The binder, a nanobody, covered a patch of a YdgH/BhsA/McbA-like domain-containing protein from Thorsellia anophelis, where hydrophobic side chains from a helix and neighbouring strands lay among acidic ones.

Target: MNFFKIGLVMALTFMFSSVWAAELVEVQNGQRIGSIVESSHNGIEEGLARIAIQADEMGGKSYRITGINDNENGSFNIFAEVYR

Starting nanobody: QVQLVESGGGLVQAGGSLRLSCAASGFTGNPFVVAWYRQAPGKEREWVAAIISNFGTIKYADSVKGRFTISRDNAKNTVYLQMNSLKPEDTAVYYCYVFYRGSYWGQGTQVTVSA

Folding the sequences together gives this model.
Amino acid sequence: MNFFKIGLVMALTFMFSSVWAAELVEVQNGQRIGSIVESSHNGIEEGLARIAIQADEMGGKSYRITGINDNENGSFNIFAEVYR
Amino acid sequence: QVQLVESGGGLVQAGGSLRLSCAASGFTGNPFVVAWYRQAPGKEREWVAAIISNFGTIKYADSVKGRFTISRDNAKNTVYLQMNSLKPEDTAVYYCYVFYRGSYWGQGTQVTVSA
């Protein structure tokens, strides 16, 4: 059994596992790096999915939904802040 | 792990009522959104109703306003859809949806409304 070899593999795994998808949070938990506005045209699910992707693409570690406006035609505008 | 199980679907005559249930598990806190969607044969999935917990807001699609009521029992982690004055066009598979650190869908429950 060689702990040095196990440690090297874990270090490489740790390096790749540090790349995370942005997490939805209820309160600001980092430095604000930007904001997102998305339209959702068939309920709210569509916009929430796109916000999660966009927050990750901005390099965010987390994001918070700050507002949802109902357009009264089945669509919504969803607002988010992204944090690092 | 979040799991959603719908129940309460069935066959009912036009003008009748059904109550759908969605039992949810795997949460530590309140989901940001709980909702119902439906999909009729040959059609795209359609939003029906939602509770947006962070803002205390309940919203309905125009096609169901006044007939359907979404509600939630936080103690049981269960979401309900009370469907009254049912029409043949309400025939669909009804899906429970939850947004809680991600999107989660149930397996669906069939509602069939006969003329």
């Amino acid at each position: 059994m060689n702990f040095f070899k196990i440690g090297l593999v874990m270090a490489l795994t740790f390096m790749f596992s540090s790349v995370w998808a942005a997490e939805l949070v209820e309160v600001q938990n980092g430095q604000r790096i930007g904001s997102i506005v998305e339209s959702s045209h068939n309920g709210i699910e569509e916009g929430l999915a796109r916000i999660a992707i966009q927050a990750d693409e901005m390099g965010g570690k987390s994001y918070r939904i700050t507002g949802i406006n109902d357009n009264e035609n089945g669509s919504f505008n969803i607002f988010a802040e992204v944090y690092r | 792990q979040v799991q959603l199980v719908e129940s309460g679907g069935g066959l009912v005559q036009a003008g009748g009522s059904l109550r759908l249930s969605c039992a949810a598990s795997g949460f530590t806190g309140n989901p940001f959104v709980v909702a119902w969607y439906r999909q009729a044969p040959g059609k795209e999935r359609e939003w029906v109703a939602a509770i947006i917990s962070n803002f205390g807001t309940i919203k309905y699609a125009d096609s169901v306003k006044g007939r359907f009521t979404i509600s939630r029992d936080n103690a049981k982690n269960t979401v309900y859809l009370q469907m009254n004055s049912l029409k043949p066009e309400d025939t669909a598979v009804y899906y429970c949806y939850v947004f809680y650190r991600g999107s989660y869908w149930g397996q669906g429950t069939q509602v069939t409304v006969s003329a």

Numbering runs sequentially along each chain, without an antibody scheme. All structures and binding effects here were computed, not measured. Each variant was built on and compared with the template, the best design up to that point.

## Variant 1: Phe55Leu

The binder's Phe55, in CDR2, lay along the target's strand at Thr66, Gly67 and Ile68. With leucine there, predicted affinity tied with the template's, so the swap was not kept. Leu55 reached only Ile68, and the binder's Trp47 stopped packing against target Asn42, suggesting that these contacts were dispensable.

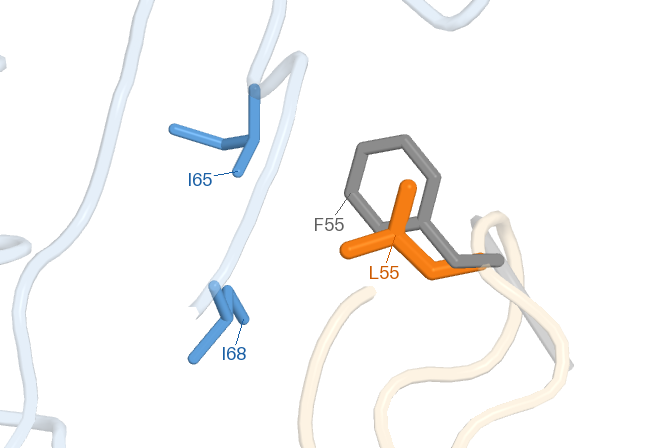
Phe55Leu near Ile65 and Ile68, with the old side chain gray, the new one orange and target residues blue. Throughout, dashed lines are the polar contacts of just the one model drawn; only those that persist from model to model count as bonds in the text.

## Variant 2: Tyr97Phe, Ser103Thr

In CDR3, Tyr97 rested on the target's Glu45, which Ser103 only grazed. Predicted recognition equalled the template's, and neither swap was retained. Phe97 still met Glu45 in a shifted pose, while Thr103 made no lasting contact and framework Tyr37 lost its packing on Glu45. The Tyr97 hydroxyl seemed unnecessary.

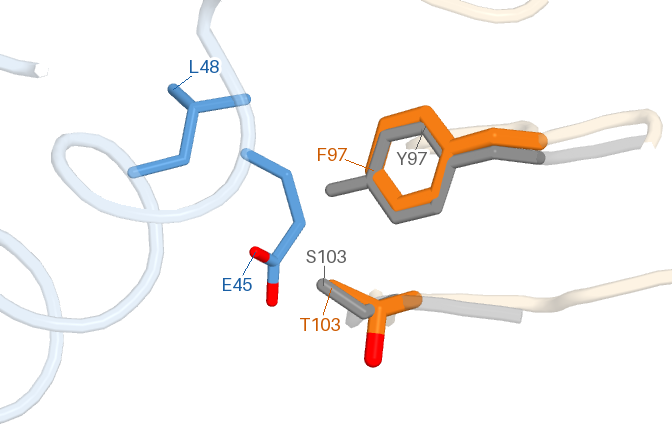
Tyr97Phe and Ser103Thr beside target Glu45 and Leu48.

## Variant 3: Phe32Ile, Val33Tyr, Ile52Tyr, Lys59Asn

In CDR1, Phe32 touched the target's Ile65 and Ile68, and Val33 its Ile44 and Leu48. In CDR2, Ile52 met Ile44 and Ile68, while Lys59 lay against Phe76 and formed a salt bridge with Asp70. Together the swaps were a predicted setback and were dropped. The binder could not be placed reliably; crowding by the tyrosines or the missing charge might have contributed.

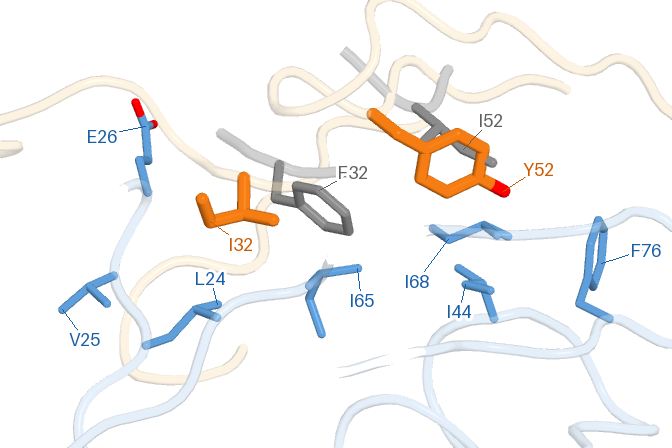
Phe32Ile and Ile52Tyr near target Ile44, Ile65 and Ile68.

## Variant 4: Val33Arg

Val33, against the target's helical Ile44 and Leu48, became arginine. Predicted affinity decreased, and the template stood. No dependable pose emerged, but a long, charged side chain probably suited this greasy spot poorly.

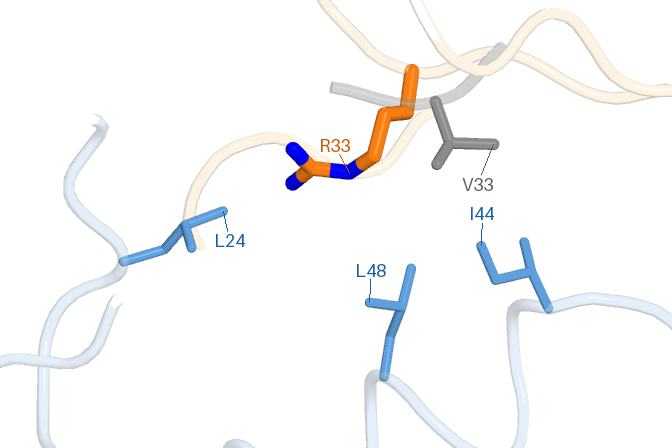
Val33Arg beside target Leu24, Ile44 and Leu48.

## Variant 5: Phe32Tyr, Val33Met, Ile52Glu, Phe99Trp

These swaps altered the three residues covering the target's isoleucines, plus CDR3's Phe99, which touched Leu24 and Leu48. Engagement was expected to be impaired, and the set was discarded. The pose was uncertain. Three larger side chains and a new charge may have overloaded the hydrophobic patch.

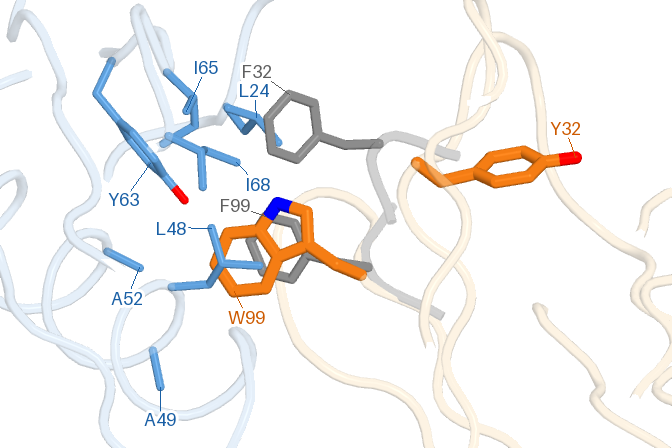
Phe32Tyr and Phe99Trp near target Leu24, Leu48, Ile65 and Ile68.

## Variant 6: Tyr97Lys

Lysine replaced the ring lying against the target's Glu45. On this prediction binding would be weaker, so tyrosine stayed. With no trustworthy pose, I could only infer that uncharged packing served better here than an opposite charge.

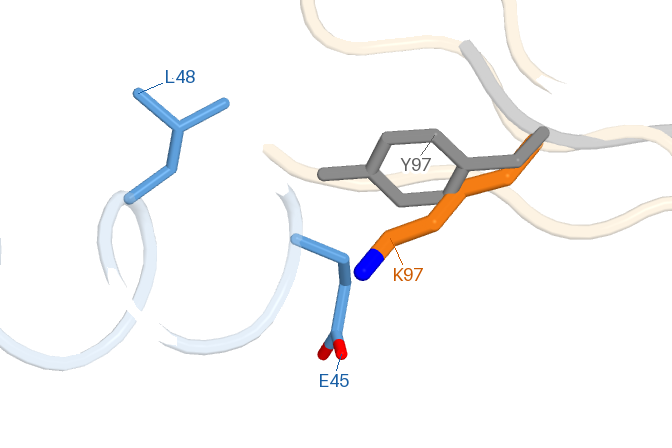
Tyr97Lys beside target Glu45 and Leu48.

## Variant 7: Phe32Glu

Glutamate replaced Phe32 over the target's Ile65 and Ile68. The variant lost on predicted affinity and was set aside. Its placement was unresolved, though trading a ring for a carboxylate against hydrocarbon was plausibly costly.

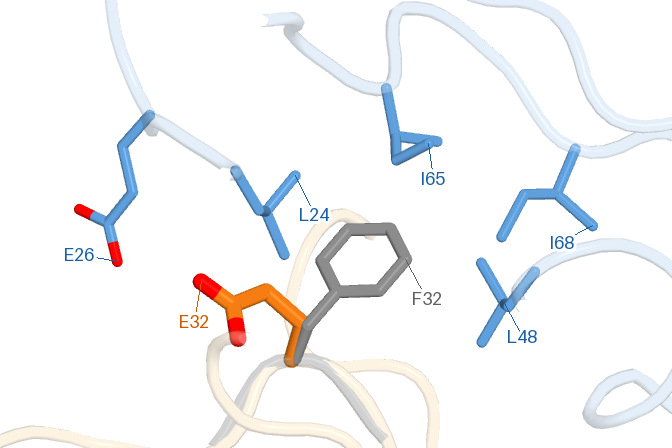
Phe32Glu near target Leu48, Ile65 and Ile68.

## Variant 8: Tyr97Ile

Tyr97, the neighbour of target Glu45, became isoleucine. Modelled recognition matched the template's, which remained in place. Ile97 still packed on Glu45, so a ring appeared optional. The binder's Tyr37 left Glu45 for Asn42 and Phe55 lost Gly67, perhaps offset by Ser103 hydrogen-bonding to Glu45 and Phe32 reaching Leu48.

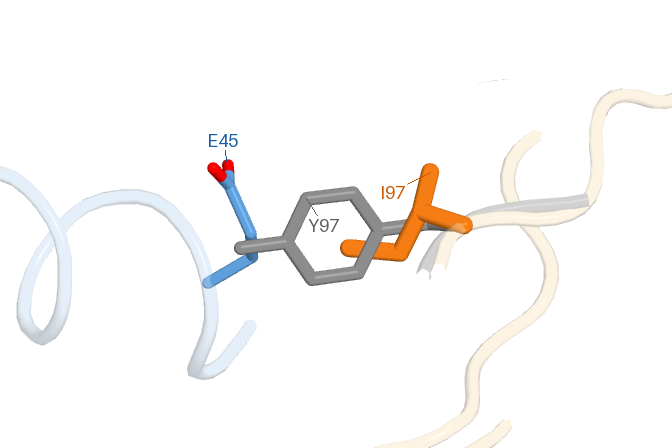
Tyr97Ile beside target Glu45.

## Variant 9: Phe32Tyr, Ile52Thr, Tyr97Lys, Arg101His

Phe32 and Ile52 shared the target's Ile68, Tyr97 met Glu45, and CDR3's Arg101 formed a salt bridge with Glu23. The combination was a setback for predicted binding and went no further. No clear pose was found. Tyr97Lys, already unfavorable alone, might have been enough to explain it.

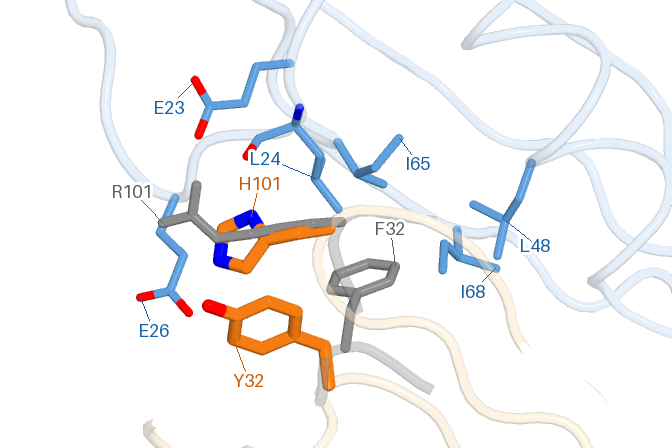
Phe32Tyr and Arg101His near target Glu23, Ile65 and Ile68.

## Variant 10: Phe32Leu, Phe99His

Both rings covered hydrophobic target residues: Phe32 on Ile65 and Ile68, Phe99 on Leu24 and Leu48. Computed affinity fell, and the pair was dropped. The arrangement was unreliable; thinner hydrophobic cover was a possible cause, but neither swap could be singled out.

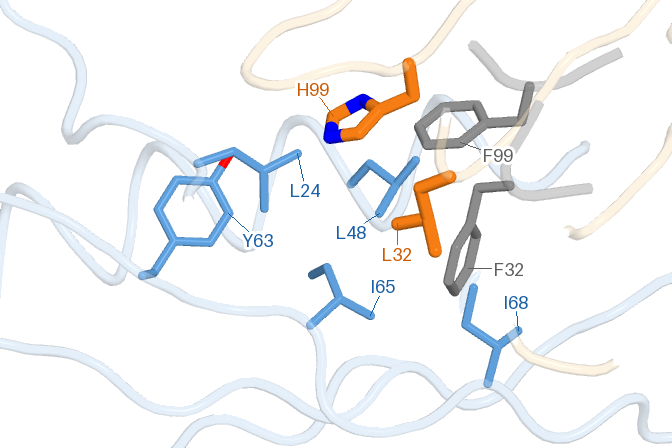
Phe32Leu and Phe99His near target Leu24, Leu48, Ile65 and Ile68.

## Variant 11: Ile52Val

Ile52, spanning the target's Ile44 and Ile68, was shortened by one carbon. Engagement would likely be preserved, by this prediction, and the template was unchanged. The pose shifted and Val52 kept only Ile68, which apparently sufficed.

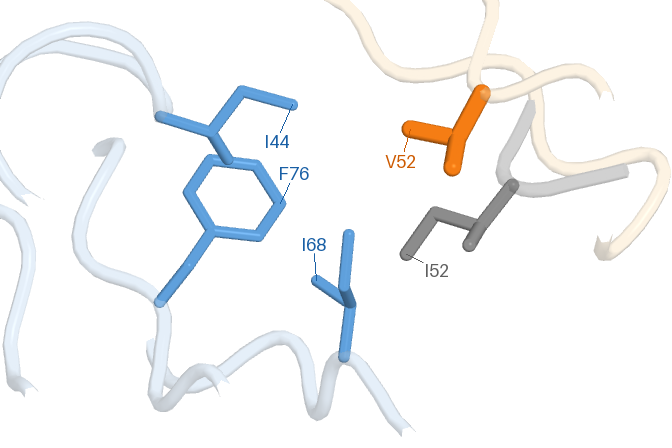
Ile52Val beside target Ile44, Ile68 and Phe76.

## Variant 12: Asn54Arg, Thr57Ile

Neither of these CDR2 residues had touched the target consistently. Swapping both was predicted to strengthen binding, and this became the template. In a shifted pose, Arg54 formed a salt bridge with the target's Glu26 and Ile57 packed on Ile68, although Tyr37 lost its packing on Glu45. Either the charge pair or the wider hydrophobic cover could have helped.

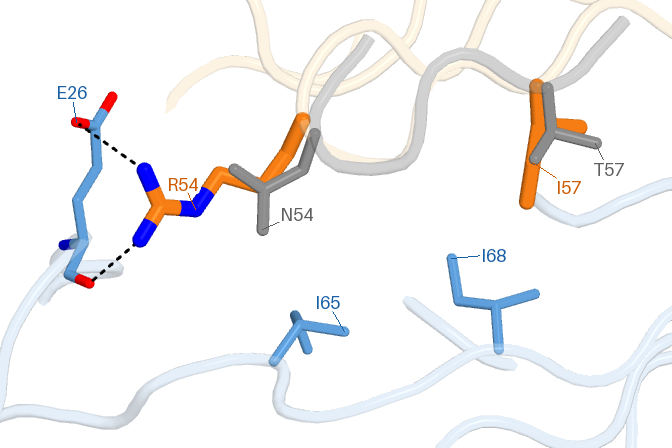
Asn54Arg and Thr57Ile near target Glu26, Ile65 and Ile68.

## Variant 13: Asn30Asp, Phe32Leu, Arg101Lys, Ser103Asp

In this template, Phe32 touched the target's Leu24, Leu48, Ile65 and Ile68. Arg101 paired with Glu23, Ser103 brushed Glu45, and CDR1's Asn30 had no regular partner. The variant lost on predicted affinity and was not kept. Without a credible pose, the smaller residue at 32 and the acid near Glu45 were only suspects.

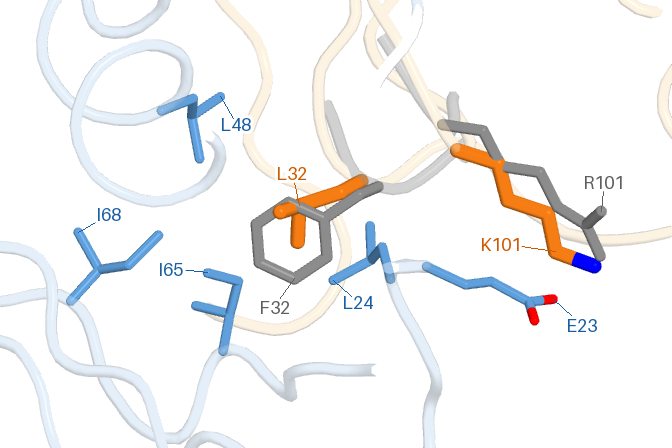
Phe32Leu and Arg101Lys near target Glu23, Leu24, Leu48, Ile65 and Ile68.

## Variant 14: Asn30Asp

Asn30, with no stable hold on the target, was swapped alone. Predicted recognition improved, making this the template. Asp30 had no steady partner either, so the contacts did not explain the gain.

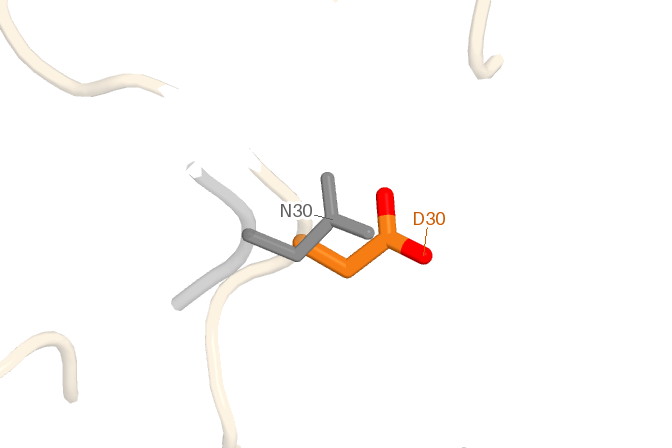
Asn30Asp, with no target residue close enough to draw.

## Variant 15: Tyr97Arg, Phe99Tyr

Tyr97 lay on the target's Glu45, and Phe99 on Leu24 and Leu48. The swaps were a large predicted setback and were dropped. No convincing pose resulted. Arginine may have shared lysine's difficulty at 97, though the new hydroxyl at 99 could also have contributed.

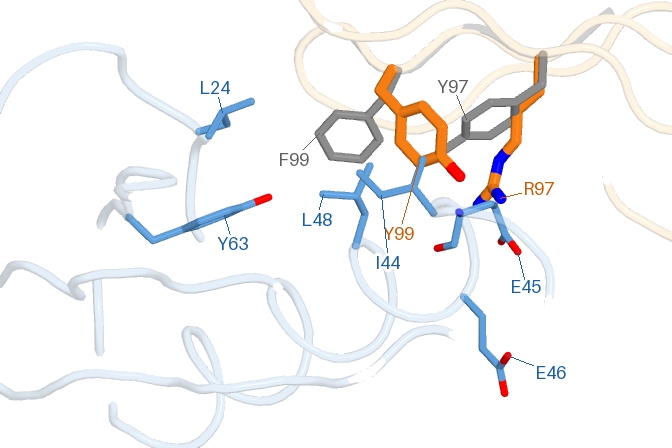
Tyr97Arg and Phe99Tyr near target Leu24, Glu45 and Leu48.

## Variant 16: Val33Ala, Phe99His, Arg101Lys, Gly102Arg

Val33 now touched only the target's Ile44, Phe99 covered Leu24 and Leu48, Arg101 paired with Glu23, and Gly102 skimmed Trp20. Predicted affinity increased greatly, and all four swaps were kept.

Arg102 took over the Glu23 salt bridge and hydrogen-bonded to the backbone of Ser18. Lys101 packed on Glu23 and made a backbone-to-backbone hydrogen bond with Leu24. His99 retained both leucines, while Ala33 scarcely reached Ile44. Elsewhere, Tyr37 gained Asn42, Ile57 replaced Trp47 on Phe76, and Arg54 lost its packing on Glu26. Better anchoring of CDR3 was a plausible reason, though no swap was isolated.

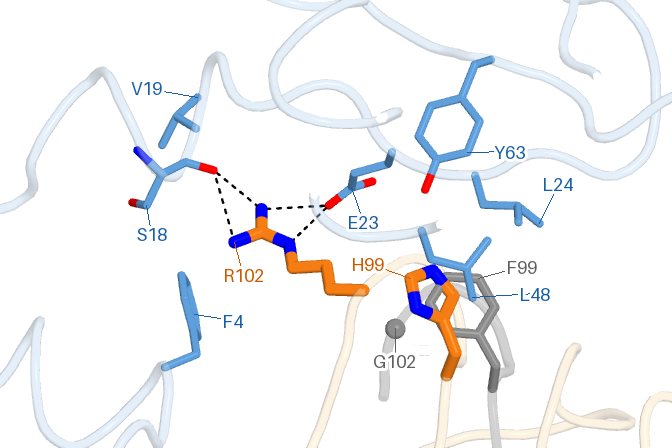
Phe99His and Gly102Arg near target Ser18, Glu23, Leu24 and Leu48.

## What the predictions favor

Variant 16 was the best overall, carrying Asn30Asp, Val33Ala, Asn54Arg, Thr57Ile, Phe99His, Arg101Lys and Gly102Arg. It was predicted to bind far better than the start, with moderate confidence in its interface.

Final nanobody: QVQLVESGGGLVQAGGSLRLSCAASGFTGDPFAVAWYRQAPGKEREWVAAIISRFGIIKYADSVKGRFTISRDNAKNTVYLQMNSLKPEDTAVYYCYVHYKRSYWGQGTQVTVSA

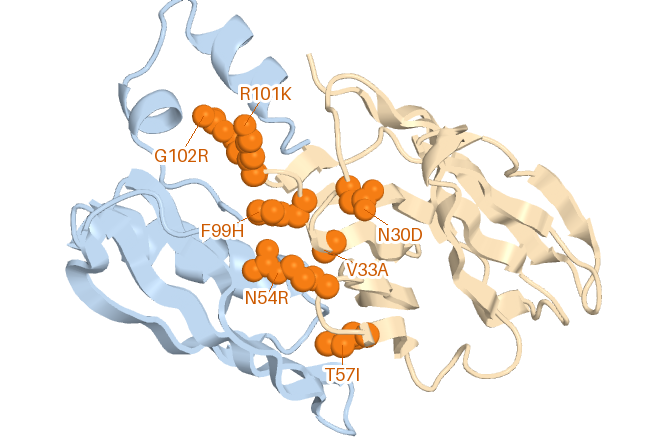
The final complex, with the target pale blue, the binder pale orange and changed side chains as orange spheres.

The predictions favored hydrophobic cover for the target's Leu24, Leu48, Ile65, Ile68 and Phe76, supplied by the binder's Phe32 and nonpolar residues at 52, 55 and 57. Position 33 suited a small side chain, 97 an uncharged hydrophobic one, and 99 accommodated phenylalanine or, in the final combination, histidine.

Around that core, the models placed positive charges at 59 and in CDR3 against the target's Asp70 and Glu23, while framework Tyr37, Arg45 and Trp47 hydrogen-bonded with Asn42. Asp30 was favored for unclear reasons. Arg54 ended on the backbone of target Ile65, near the like-charged Arg64, so its earlier salt bridge was not a fixed requirement.

The changes to avoid, on these predictions, were bulky or charged residues at 33, positive charge at 97, and replacement of Phe32. Every variant lacking that ring fared worse, although only glutamate was tried alone.